An antibody facing this site had to satisfy two kinds of chemistry at once. The target, a bacterial N-acetyltransferase domain-containing protein, presented nonpolar helical side chains along with loops that mixed acidic, polar and aromatic residues. Covering nonpolar surface is generally favorable, but burying a polar group costs its hydrating water and calls for a replacement partner.

Target sequence: MTAVIECRAAQPADGPAYRRYVAECGAAGLPLYQVAQFDPDQWLQDLLAHAAGERLPPDYPPTTTYFALEGEEILATLRLRHGDNPATRQWLGHIGYETRPSRRGEGVARTLLGWLQRHVLSEPVLISCDEANPASLKVIAAAGGQWLDRRYHAGDRCWVNFYQIQPHPARQQGAADSQP

Starting antibody Fv: VH: DVQLQESGPSLVKPSQTLSLTCSVTGDSIEWHSWSWIRKFPGNRLEYMGYVDNQGKTNYNPSLKSRISITRDTSKNQYYLDLNSVTTEDTATYYCANMLRFYWGQGTLVTVSA VL: DIVLTQSPATLSVTPGNSVSLSCRASQSVRVYLHWYQQKSHESPRLLIKYMLLRGSGIPSRFRGRGRGTRFRLSINSVETEDFGMYFCQQSESNNYTFGGGTKLEIK

Predicted starting complex, target first:
């Protein structure tokens, strides 16, 4: 059995894997997953609906969730927020991600973001990072993220760094070849 | 440090439009949704509606024909207009951010001839 | 509309005793249930968000539990400052609704 990491959008059949992932993240105290762990099946259905622009929380744009998987285990999640929305511009960015606590430091988030750049992104996007998250800075740097500025988030009372991430050059090269 | 402050008349006559302003400091109203909630004399709370971070509105269906919520991001204010009021609209009106759980102090509006 | 039914309507308690307040939803609100305290002439104060997470500065004697359609707020060793109105509120639907409230009063 290979240890190949597969990257793809979340699917309805991911229920069992999502339950295990959410349980581990919640036990480690990740705030999002402390709530999600009490109904992970419904949480999965909600994030699938968010990709189609349905059942969105107020103020949130349509959002596609991607998983990095090894076998039947989810190692990391990445959310890609679509369209123009003040939340993405001011504090969320277009990209958010988490790595399964037991699999941190193994380059999984870097792999997932790199995959996104090669297979999904068609335009530059924003990724944000709290000042106190040096592991995230390494992931962003490996993706060729260009620092833009930092912004104060009054609600969380913290500074958030904003970076711009580009599609992979091969993907941009395909688009450039289609012009005169 | 986020503060919400309601302002407007404390007395409105039946059939008139009730108009209130919420002034927000410590946060930009452009980033979030902002709500109006009212509390009737019998301690019943009623969600009235919100305006979201794109300026789109969501209204309680029971008020849909009479309510308008708008905002002015340059003044960091948002507004409630409730048309054709009756004495049944007498309540304490709150502005609030229901996703971040900020509440204003509330303003009592009495509808009386 | 999602109807939230709170019981009892009034709860009399001697300070130092523990109480449990009930909130029942007419349909599942999953985890999107919140609890507020409101004292006379004050704005609602968030106690518990998302069924179990205490708001900022809320004492540990306040605990939430439940999911789906049945929720409880427990207050362990009630203190004199705890008397007042308690409301549940759901955000499962964008048309938010509140329970009718429970009045907690001194016995």
């Amino acid at each position: 059995m290979t240890a190949v990491i597969e990257c793809r959008a979340a699917q309805p059949a991911d229920g069992p894997a999502y339950r295990r992932y959410v349980a581990e993240c919640g036990a480690a105290g990740l705030p999002l997953y402390q709530v999600a762990q009490f109904d992970p099946d419904q949480w999965l259905q909600d994030l699938l609906a968010h990709a189609a622009g349905e059942r969105l929380p107020p103020d949130y744009p349509p959002t596609t969730t991607y998983f990095a998987l090894e076998g039947e285990e989810i190692l990391a999640t990445l959310r890609l927020r679509h369209g123009d929305n003040p939340a993405t511009r001011q504090w969320l960015g277009h990209i958010g991600y988490e790595t399964r606590p037991s699999r941190r430091g193994e380059g999984v988030a870097r792999t997932l973001l790199g995959w996104l750049q090669r297979h999904v992104l068609s335009e530059p996007v924003l990724i944000s990072c709290d000042e106190a998250n040096p592991a995230s800075l390494k992931v962003i740097a490996a993706a060729g993220g260009q620092w833009l500025d930092r912004r104060y988030h009054a609600g969380d009372r913290c500074w958030v760094n904003f970076y711009q991430i580009q599609p992979h050059p091969a993907r941009q090269q395909g688009a450039a070849d289609s012009q005169p | 440090d986020v503060q919400l402050q309601e302002s407007g008349p404390s007395l409105v006559k039946p059939s008139q439009t009730l108009s209130l302003t919420c002034s927000v400091t410590g946060d930009s109203i452009e980033w979030h949704s902002w709500s109006w909630i009212r509390k009737f004399p019998g301690n019943r709370l009623e969600y009235m509606g919100y305006v979201d971070n794109q300026g789109k509105t969501n209204y309680n269906p029971s008020l849909k024909s009479r309510i308008s919520i708008t905002r002015d991001t340059s003044k960091n204010q948002y507004y409630l207009d409730l048309n054709s009021v009756t004495t049944e609209d007498t309540a304490t009106y709150y502005c609030a951010n229901m996703l971040r759980f900020y509440w204003g102090q509330g303003t009592l509006v009495t509808v009386s001839a | 509309d999602i109807v939230l039914t709170q019981s009892p309507a009034t709860l009399s308690v001697t300070p130092g005793n523990s109480v449990s307040l009930s909130c029942r939803a007419s349909q599942s609100v999953r985890v999107y249930l919140h609890w507020y305290q409101q004292k006379s002439h004050e704005s609602p104060r968030l106690l518990i968000k998302y069924m179990l997470l205490r708001g900022s500065g809320i004492p540990s004697r306040f605990r939430g539990r439940g999911r789906g359609t049945r929720f409880r707020l427990s207050i362990n060793s009630v203190e004199t400052e705890d008397f007042g109105m308690y409301f549940c509120q759901q955000s499962e639907s964008n048309n938010y609704t509140f329970g009718g409230g429970t009045k907690l009063e001194i016995k």

Residues are numbered sequentially along each chain, rather than by an antibody convention. All structures and binding changes here were predicted by computation, not observed in experiments.

At the start, the heavy chain met the target's loops around Asp59 and Trp91, while the light chain lay against target Val35 and Phe38. Each round edited the baseline, the best design up to that point.

## Round 1: heavy 33

Heavy Ser33Asp, in CDR-H1, was predicted to impair binding severely. The serine had hydrogen-bonded to target Asp59 through both its backbone and its hydroxyl. The variant could not be placed reliably, but repulsion between neighboring carboxylates was a plausible cause. Serine stayed.

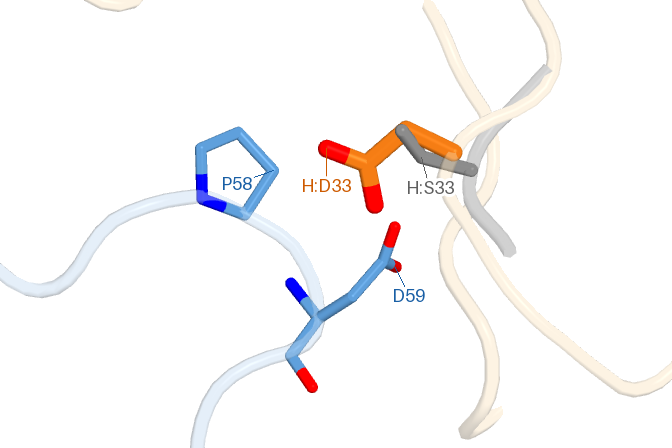
Heavy Ser33Asp is overlaid on the earlier pose near target Pro58 and Asp59, with the old side chain gray, the new one orange and target residues blue. In every panel, a dashed line is a polar contact in that particular model; the text goes by what most predictions agree on, which may be fewer bonds.

## Round 2: heavy 33 and 99

With heavy Ser33Gly and Leu99Gln together, predicted affinity rose. Glycine gave up the hydroxyl's bond to target Asp59 but kept the backbone bond, and glutamine in CDR-H3 rested against target Pro58, as leucine had. Elsewhere, light Leu52 reached target Val35, and heavy Glu30 lost its salt bridge to target Arg89. Neither edit could be credited alone, and both entered the baseline.

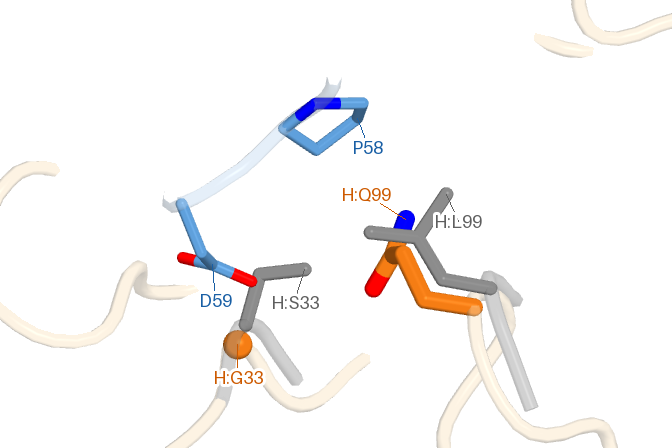
Heavy Ser33Gly and Leu99Gln are shown with target Pro58 and Asp59.

## Round 3: heavy 31 and 52

Heavy Trp31Phe with Asp52Tyr was strongly disfavored by the calculation, which found no dependable pose. The tryptophan in CDR-H1 had lain against target Gln90 and Trp91 and hydrogen-bonded to Gln90, whereas a phenylalanine ring has no donor. Tyrosine in CDR-H2 removed a negative charge near target Asp59 but added bulk. Either edit might have been responsible, and neither was kept.

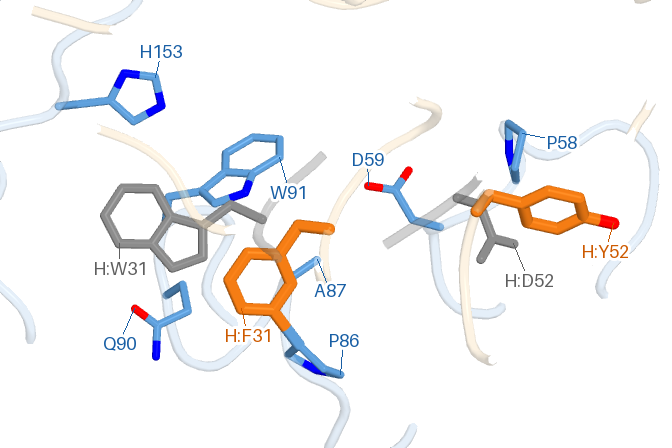
Heavy Trp31Phe and Asp52Tyr appear with target residues including Asp59, Gln90 and Trp91.

## Round 4: light 52 and 53

Light Leu52Val with Leu53Lys, both in CDR-L2, underperformed badly in silico. Leu52 had covered target Val35 and Phe38, but the shorter valine reached only Phe38. Leu53 had met target Gln34 and Val35, while lysine found no lasting partner. Lost nonpolar coverage probably explained the decline, and both leucines remained.

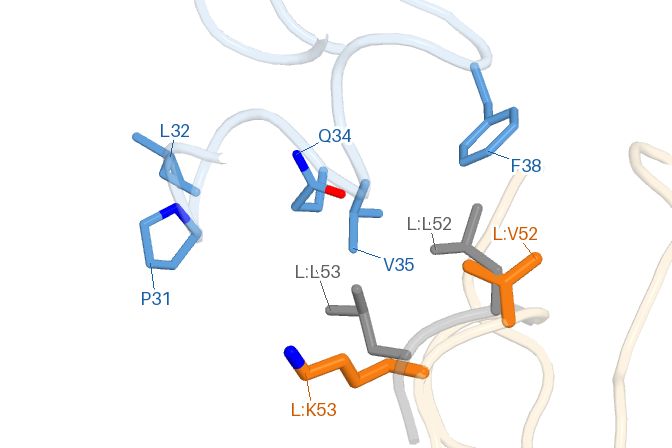
Light Leu52Val and Leu53Lys are shown beside target Gln34, Val35 and Phe38.

## Round 5: light 53 and 96

Predicted affinity fell sharply with light Leu53Ile and Tyr96His. Leu53 had sat against target Gln34 and Val35, while Tyr96 in CDR-L3 only grazed target Pro58. With no trustworthy pose for the variant, the contacts could not say which edit mattered. The pair was dropped.

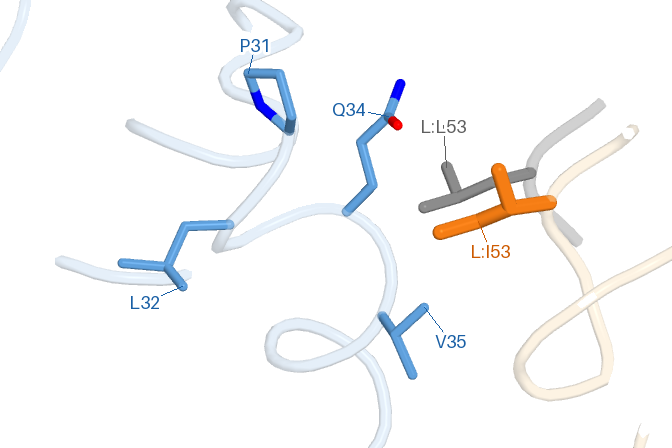
Light Leu53Ile is shown with target Pro31, Leu32, Gln34 and Val35.

## Round 6: light 53

Light Leu53Asn alone was predicted to be highly deleterious and was discarded. Asparagine is close to leucine in size, but it would bring a polar amide to the surface formed by target Gln34 and Val35. This suggested a need for nonpolar character, although the variant's pose was too uncertain to confirm it.

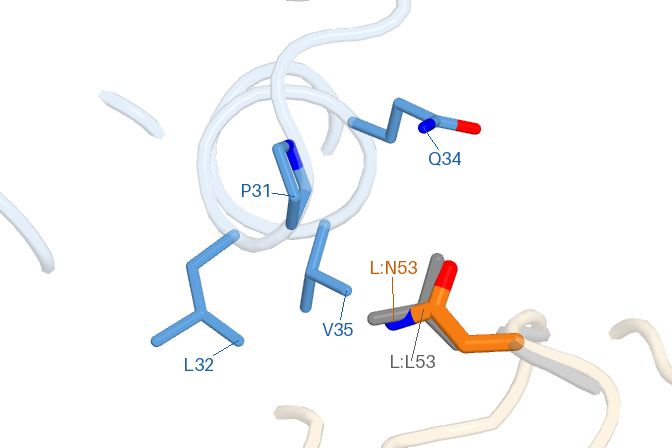
Light Leu53Asn is overlaid on the earlier pose beside target Pro31, Leu32, Gln34 and Val35.

## Round 7: light 50

Light Tyr50Met, in CDR-L2, outperformed the baseline in silico and was carried forward. Tyrosine had contacted target Leu32 and Val35. Methionine kept Val35 and exchanged Leu32 for Trp43, while light Leu53 slipped away from target Gln34. A flexible nonpolar side chain may have fitted between these helical residues better than a rigid ring.

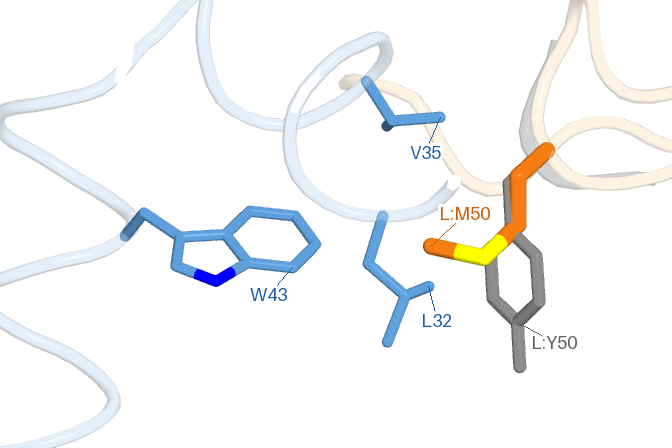
Light Tyr50Met appears with target Leu32, Val35 and Trp43.

## Round 8: heavy 100

Heavy Arg100Phe, in CDR-H3, was predicted to improve binding and joined the baseline. Arginine had formed a salt bridge with target Asp156. Phenylalanine instead nestled against target Trp91, Ala154 and Gly155, with its backbone hydrogen-bonded to Arg157. Heavy His32 gained a hydrogen bond to target Trp91, and heavy Tyr102 gained one to the target's Ala154 backbone, although heavy Asp1 lost its salt bridge to target Arg157. Ring burial and the new bonds apparently outweighed the ion pairs, which often contribute little when exposed to water.

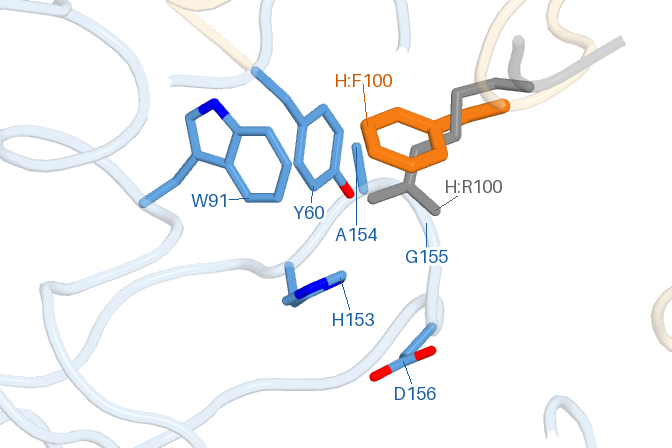
Heavy Arg100Phe is shown with target residues including Trp91, Ala154, Gly155 and Asp156.

## Round 9: light 30 and 52

Light Arg30Leu with Leu52Trp caused a steep fall in predicted affinity and was rejected. Arg30 in CDR-L1 had paired with target Asp46, and Leu52 had fitted against target Gln34, Val35 and Phe38. Removing the charge or crowding the helix with an indole could each have hurt, but no reliable pose emerged to distinguish them.

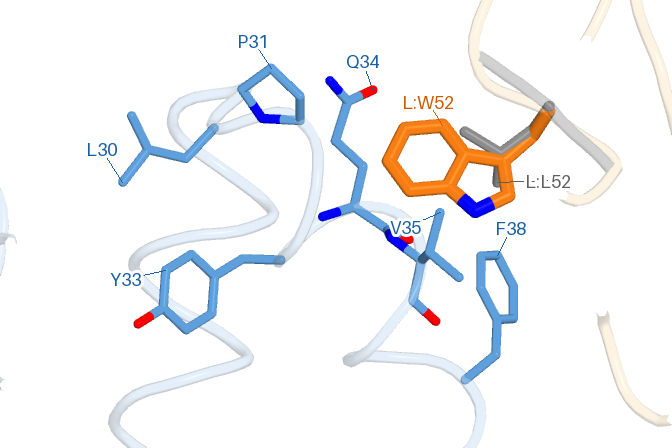
Light Leu52Trp is overlaid on the earlier pose near target Gln34, Val35 and Phe38.

## Round 10: heavy 27

Heavy Asp27Ile, in CDR-H1, was predicted to be neutral, so the baseline stood. Both side chains merely brushed target Tyr152 and Ala154, which presumably left isoleucine little surface to bury. Hydrogen bonds from heavy Trp31, His32 and Asn53 disappeared without an evident penalty.

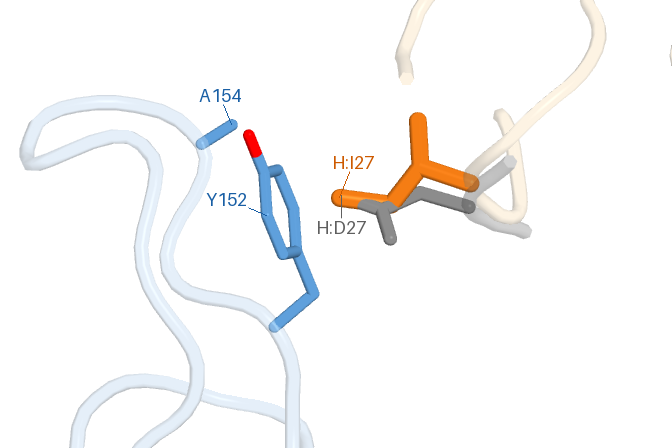
Heavy Asp27Ile appears beside target Tyr152 and Ala154.

## Round 11: heavy 33

The calculation strongly disfavored heavy Gly33Arg, and glycine stayed. Arginine leaned on target Pro58 and, despite its positive charge, formed no salt bridge with target Asp59. The backbone bond to Asp59 was lost, as were hydrogen bonds from heavy Trp31 and His32 to target Gln90 and Trp91. The long side chain seemed to disturb the seating of CDR-H1.

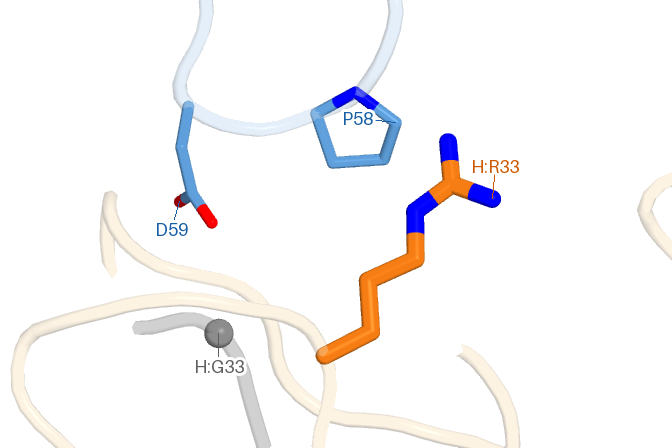
Heavy Gly33Arg is shown with target Pro58 and Asp59.

## Round 12: light 53

Light Leu53Ile by itself left predicted affinity essentially unchanged and was not adopted. Isoleucine retained leucine's contacts with target Pro31 and Val35 but not Gln34, and light Met50 reached target Leu32. This tolerance cast suspicion on light Tyr96His in round 5, though the baseline had changed since then.

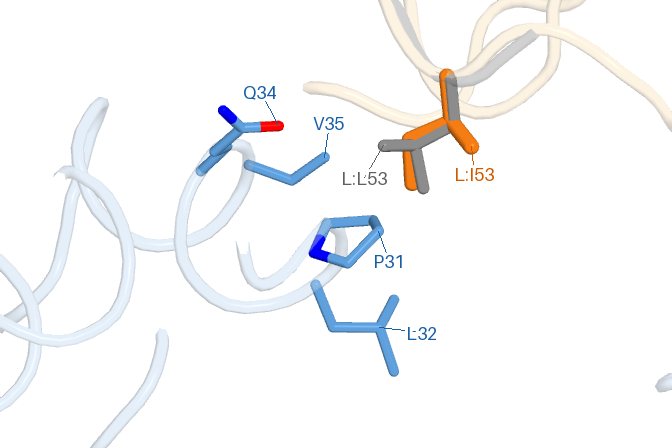
Light Leu53Ile appears with target Pro31, Leu32, Gln34 and Val35.

## Round 13: heavy 31

Heavy Trp31Tyr performed on a par with the baseline in silico, and tryptophan was retained. Tyrosine preserved both the close contact and the hydrogen bonding with target Gln90 and Trp91, although heavy Phe100 lost its backbone bond to target Arg157. Either aromatic with a donor group seemed adequate, but this did not establish why round 3 had fared poorly.

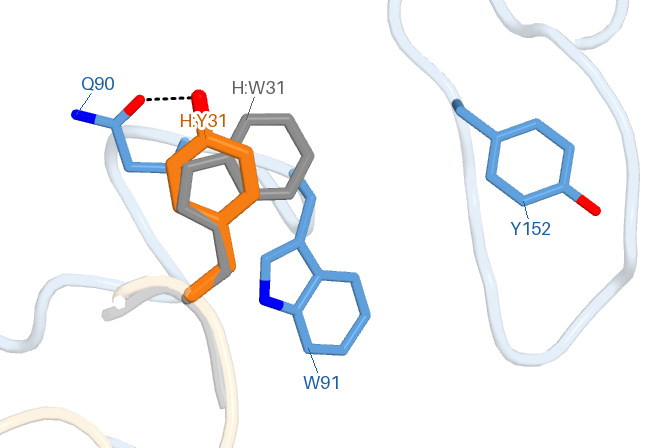
Heavy Trp31Tyr is shown with target Gln90, Trp91 and Tyr152.

## Round 14: heavy 99 and 100

Heavy Gln99Leu with Phe100Arg, a return to the starting residues, was predicted to impair binding greatly. Position 99 traded target Tyr60 for Pro58 and Asp59. Arginine regained the salt bridge to target Asp156 but surrendered the ring's contacts with Trp91, Ala154 and Gly155, and the bonds that heavy His32 and Tyr102 had gained in round 8 vanished. The result agreed with that round, though leucine's share was unknown. Neither edit was kept.

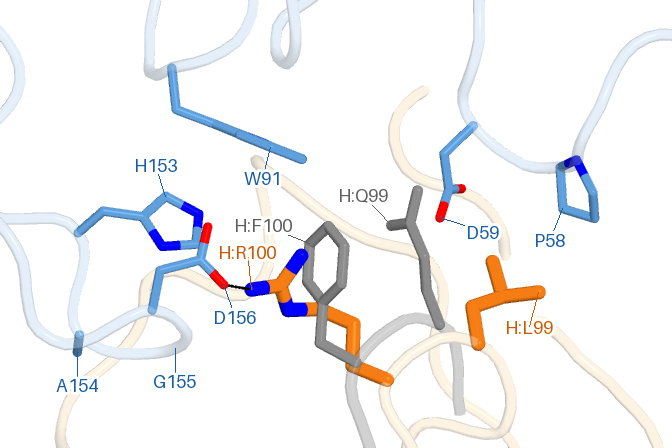
Heavy Gln99Leu and Phe100Arg appear with target residues including Pro58, Asp59, Trp91 and Asp156.

## Round 15: heavy 33 and 100

Heavy Gly33Ser with Phe100Arg also underperformed by a wide margin in silico and was set aside. Serine restored its hydroxyl bond to target Asp59, while heavy Tyr50 lost its own bond to that residue. Arginine touched target Trp91, hydrogen-bonded to His153 and paired with Asp156, but left Ala154 and Gly155. The same heavy His32 and Tyr102 bonds disappeared again, pointing to the missing phenylalanine as a likely shared cause.

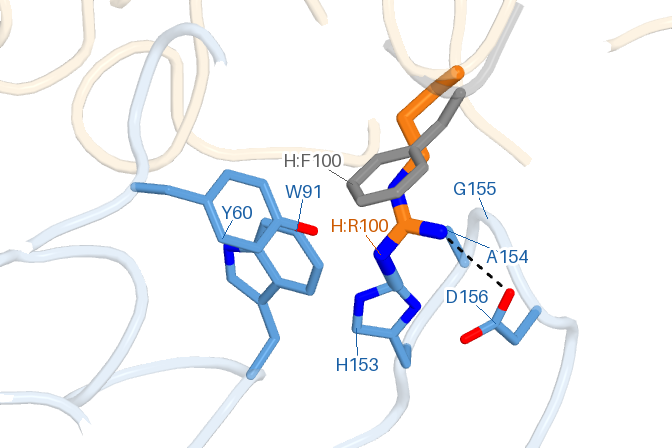
Heavy Phe100Arg is shown with target residues including Trp91, His153, Ala154 and Asp156.

## Round 16: heavy 27

Heavy Asp27Ser was neither favored nor disfavored by the calculation, so aspartate remained. Serine gave up the faint contact with target Tyr152 and Ala154, and the same hydrogen bonds lapsed as in round 10. Acidic, nonpolar and small polar residues all served here, as expected at an interface's rim.

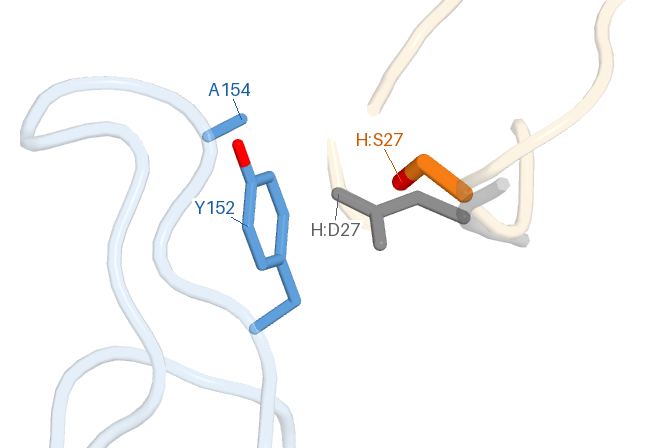
Heavy Asp27Ser appears near target Tyr152 and Ala154.

## Round 17: heavy 101

Predicted affinity fell with heavy Phe101Pro, in CDR-H3, and the edit was dropped. Phenylalanine had only skimmed target Arg157, and proline made no persistent contact. Heavy Phe100 shifted from target Ala154 toward His153, and heavy Trp31 lost its hydrogen bonds to target Gln90 and Trp91. Proline restricts the backbone, so it may have acted indirectly by reshaping the loop.

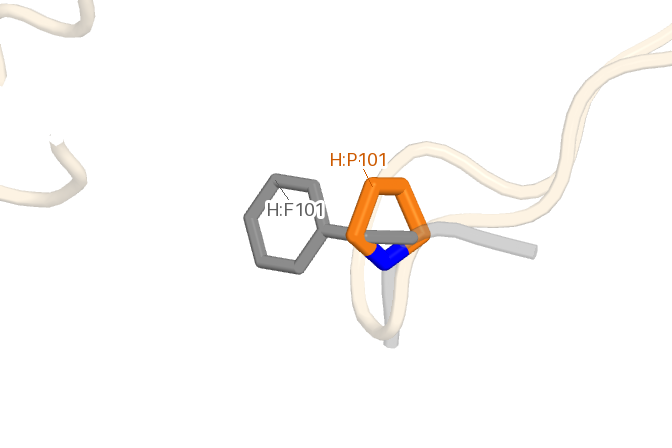
Heavy Phe101Pro is shown with no target residue close enough to be drawn.

## The resulting design

The best design was the baseline reached in round 8, carrying heavy Ser33Gly, Leu99Gln and Arg100Phe with light Tyr50Met. It far outperformed the start in silico, and its interface was modelled with confidence.

Final sequence: VH: DVQLQESGPSLVKPSQTLSLTCSVTGDSIEWHGWSWIRKFPGNRLEYMGYVDNQGKTNYNPSLKSRISITRDTSKNQYYLDLNSVTTEDTATYYCANMQFFYWGQGTLVTVSA VL: DIVLTQSPATLSVTPGNSVSLSCRASQSVRVYLHWYQQKSHESPRLLIKMMLLRGSGIPSRFRGRGRGTRFRLSINSVETEDFGMYFCQQSESNNYTFGGGTKLEIK

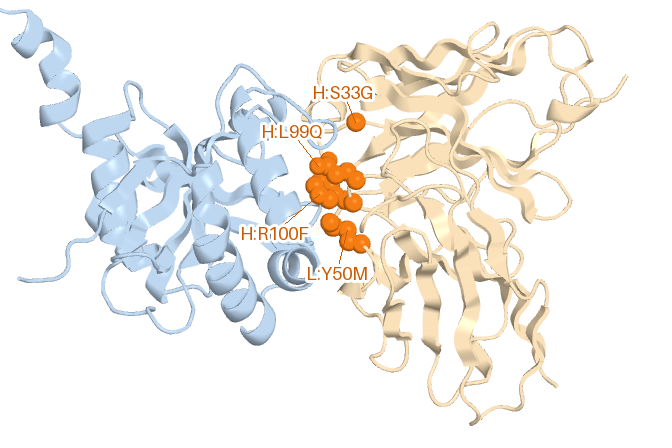
The whole final complex is shown with the target pale blue, the binder pale orange and the side chains that differ from the start as orange spheres.

## What the predictions favored

On the heavy chain, the predictions favored phenylalanine at 100 against target Trp91, Ala154 and Gly155, and tryptophan or tyrosine at 31 beside target Gln90 and Trp91. Position 33 needed a small, uncharged residue whose backbone could bond to target Asp59, and glycine did best when accompanied by Gln99. Heavy His32, Tyr50, Asn53 and Tyr102 supplied further hydrogen bonds but were never varied, while heavy 27 was permissive.

On the light chain, the predictions favored medium-sized nonpolar side chains around target Val35 and Phe38: methionine at 50, leucine at 52, and leucine or isoleucine at 53. Light Arg30 paired with target Asp46, although its value was never tested alone.

The calculation advised against aspartate or arginine at heavy 33, arginine at heavy 100, proline at heavy 101 and polar residues at light 53. Resizing light 52 was also suspect, but only on the evidence of paired edits. Overall, the predictions favored close nonpolar fit and well-seated loops over added charge pairs.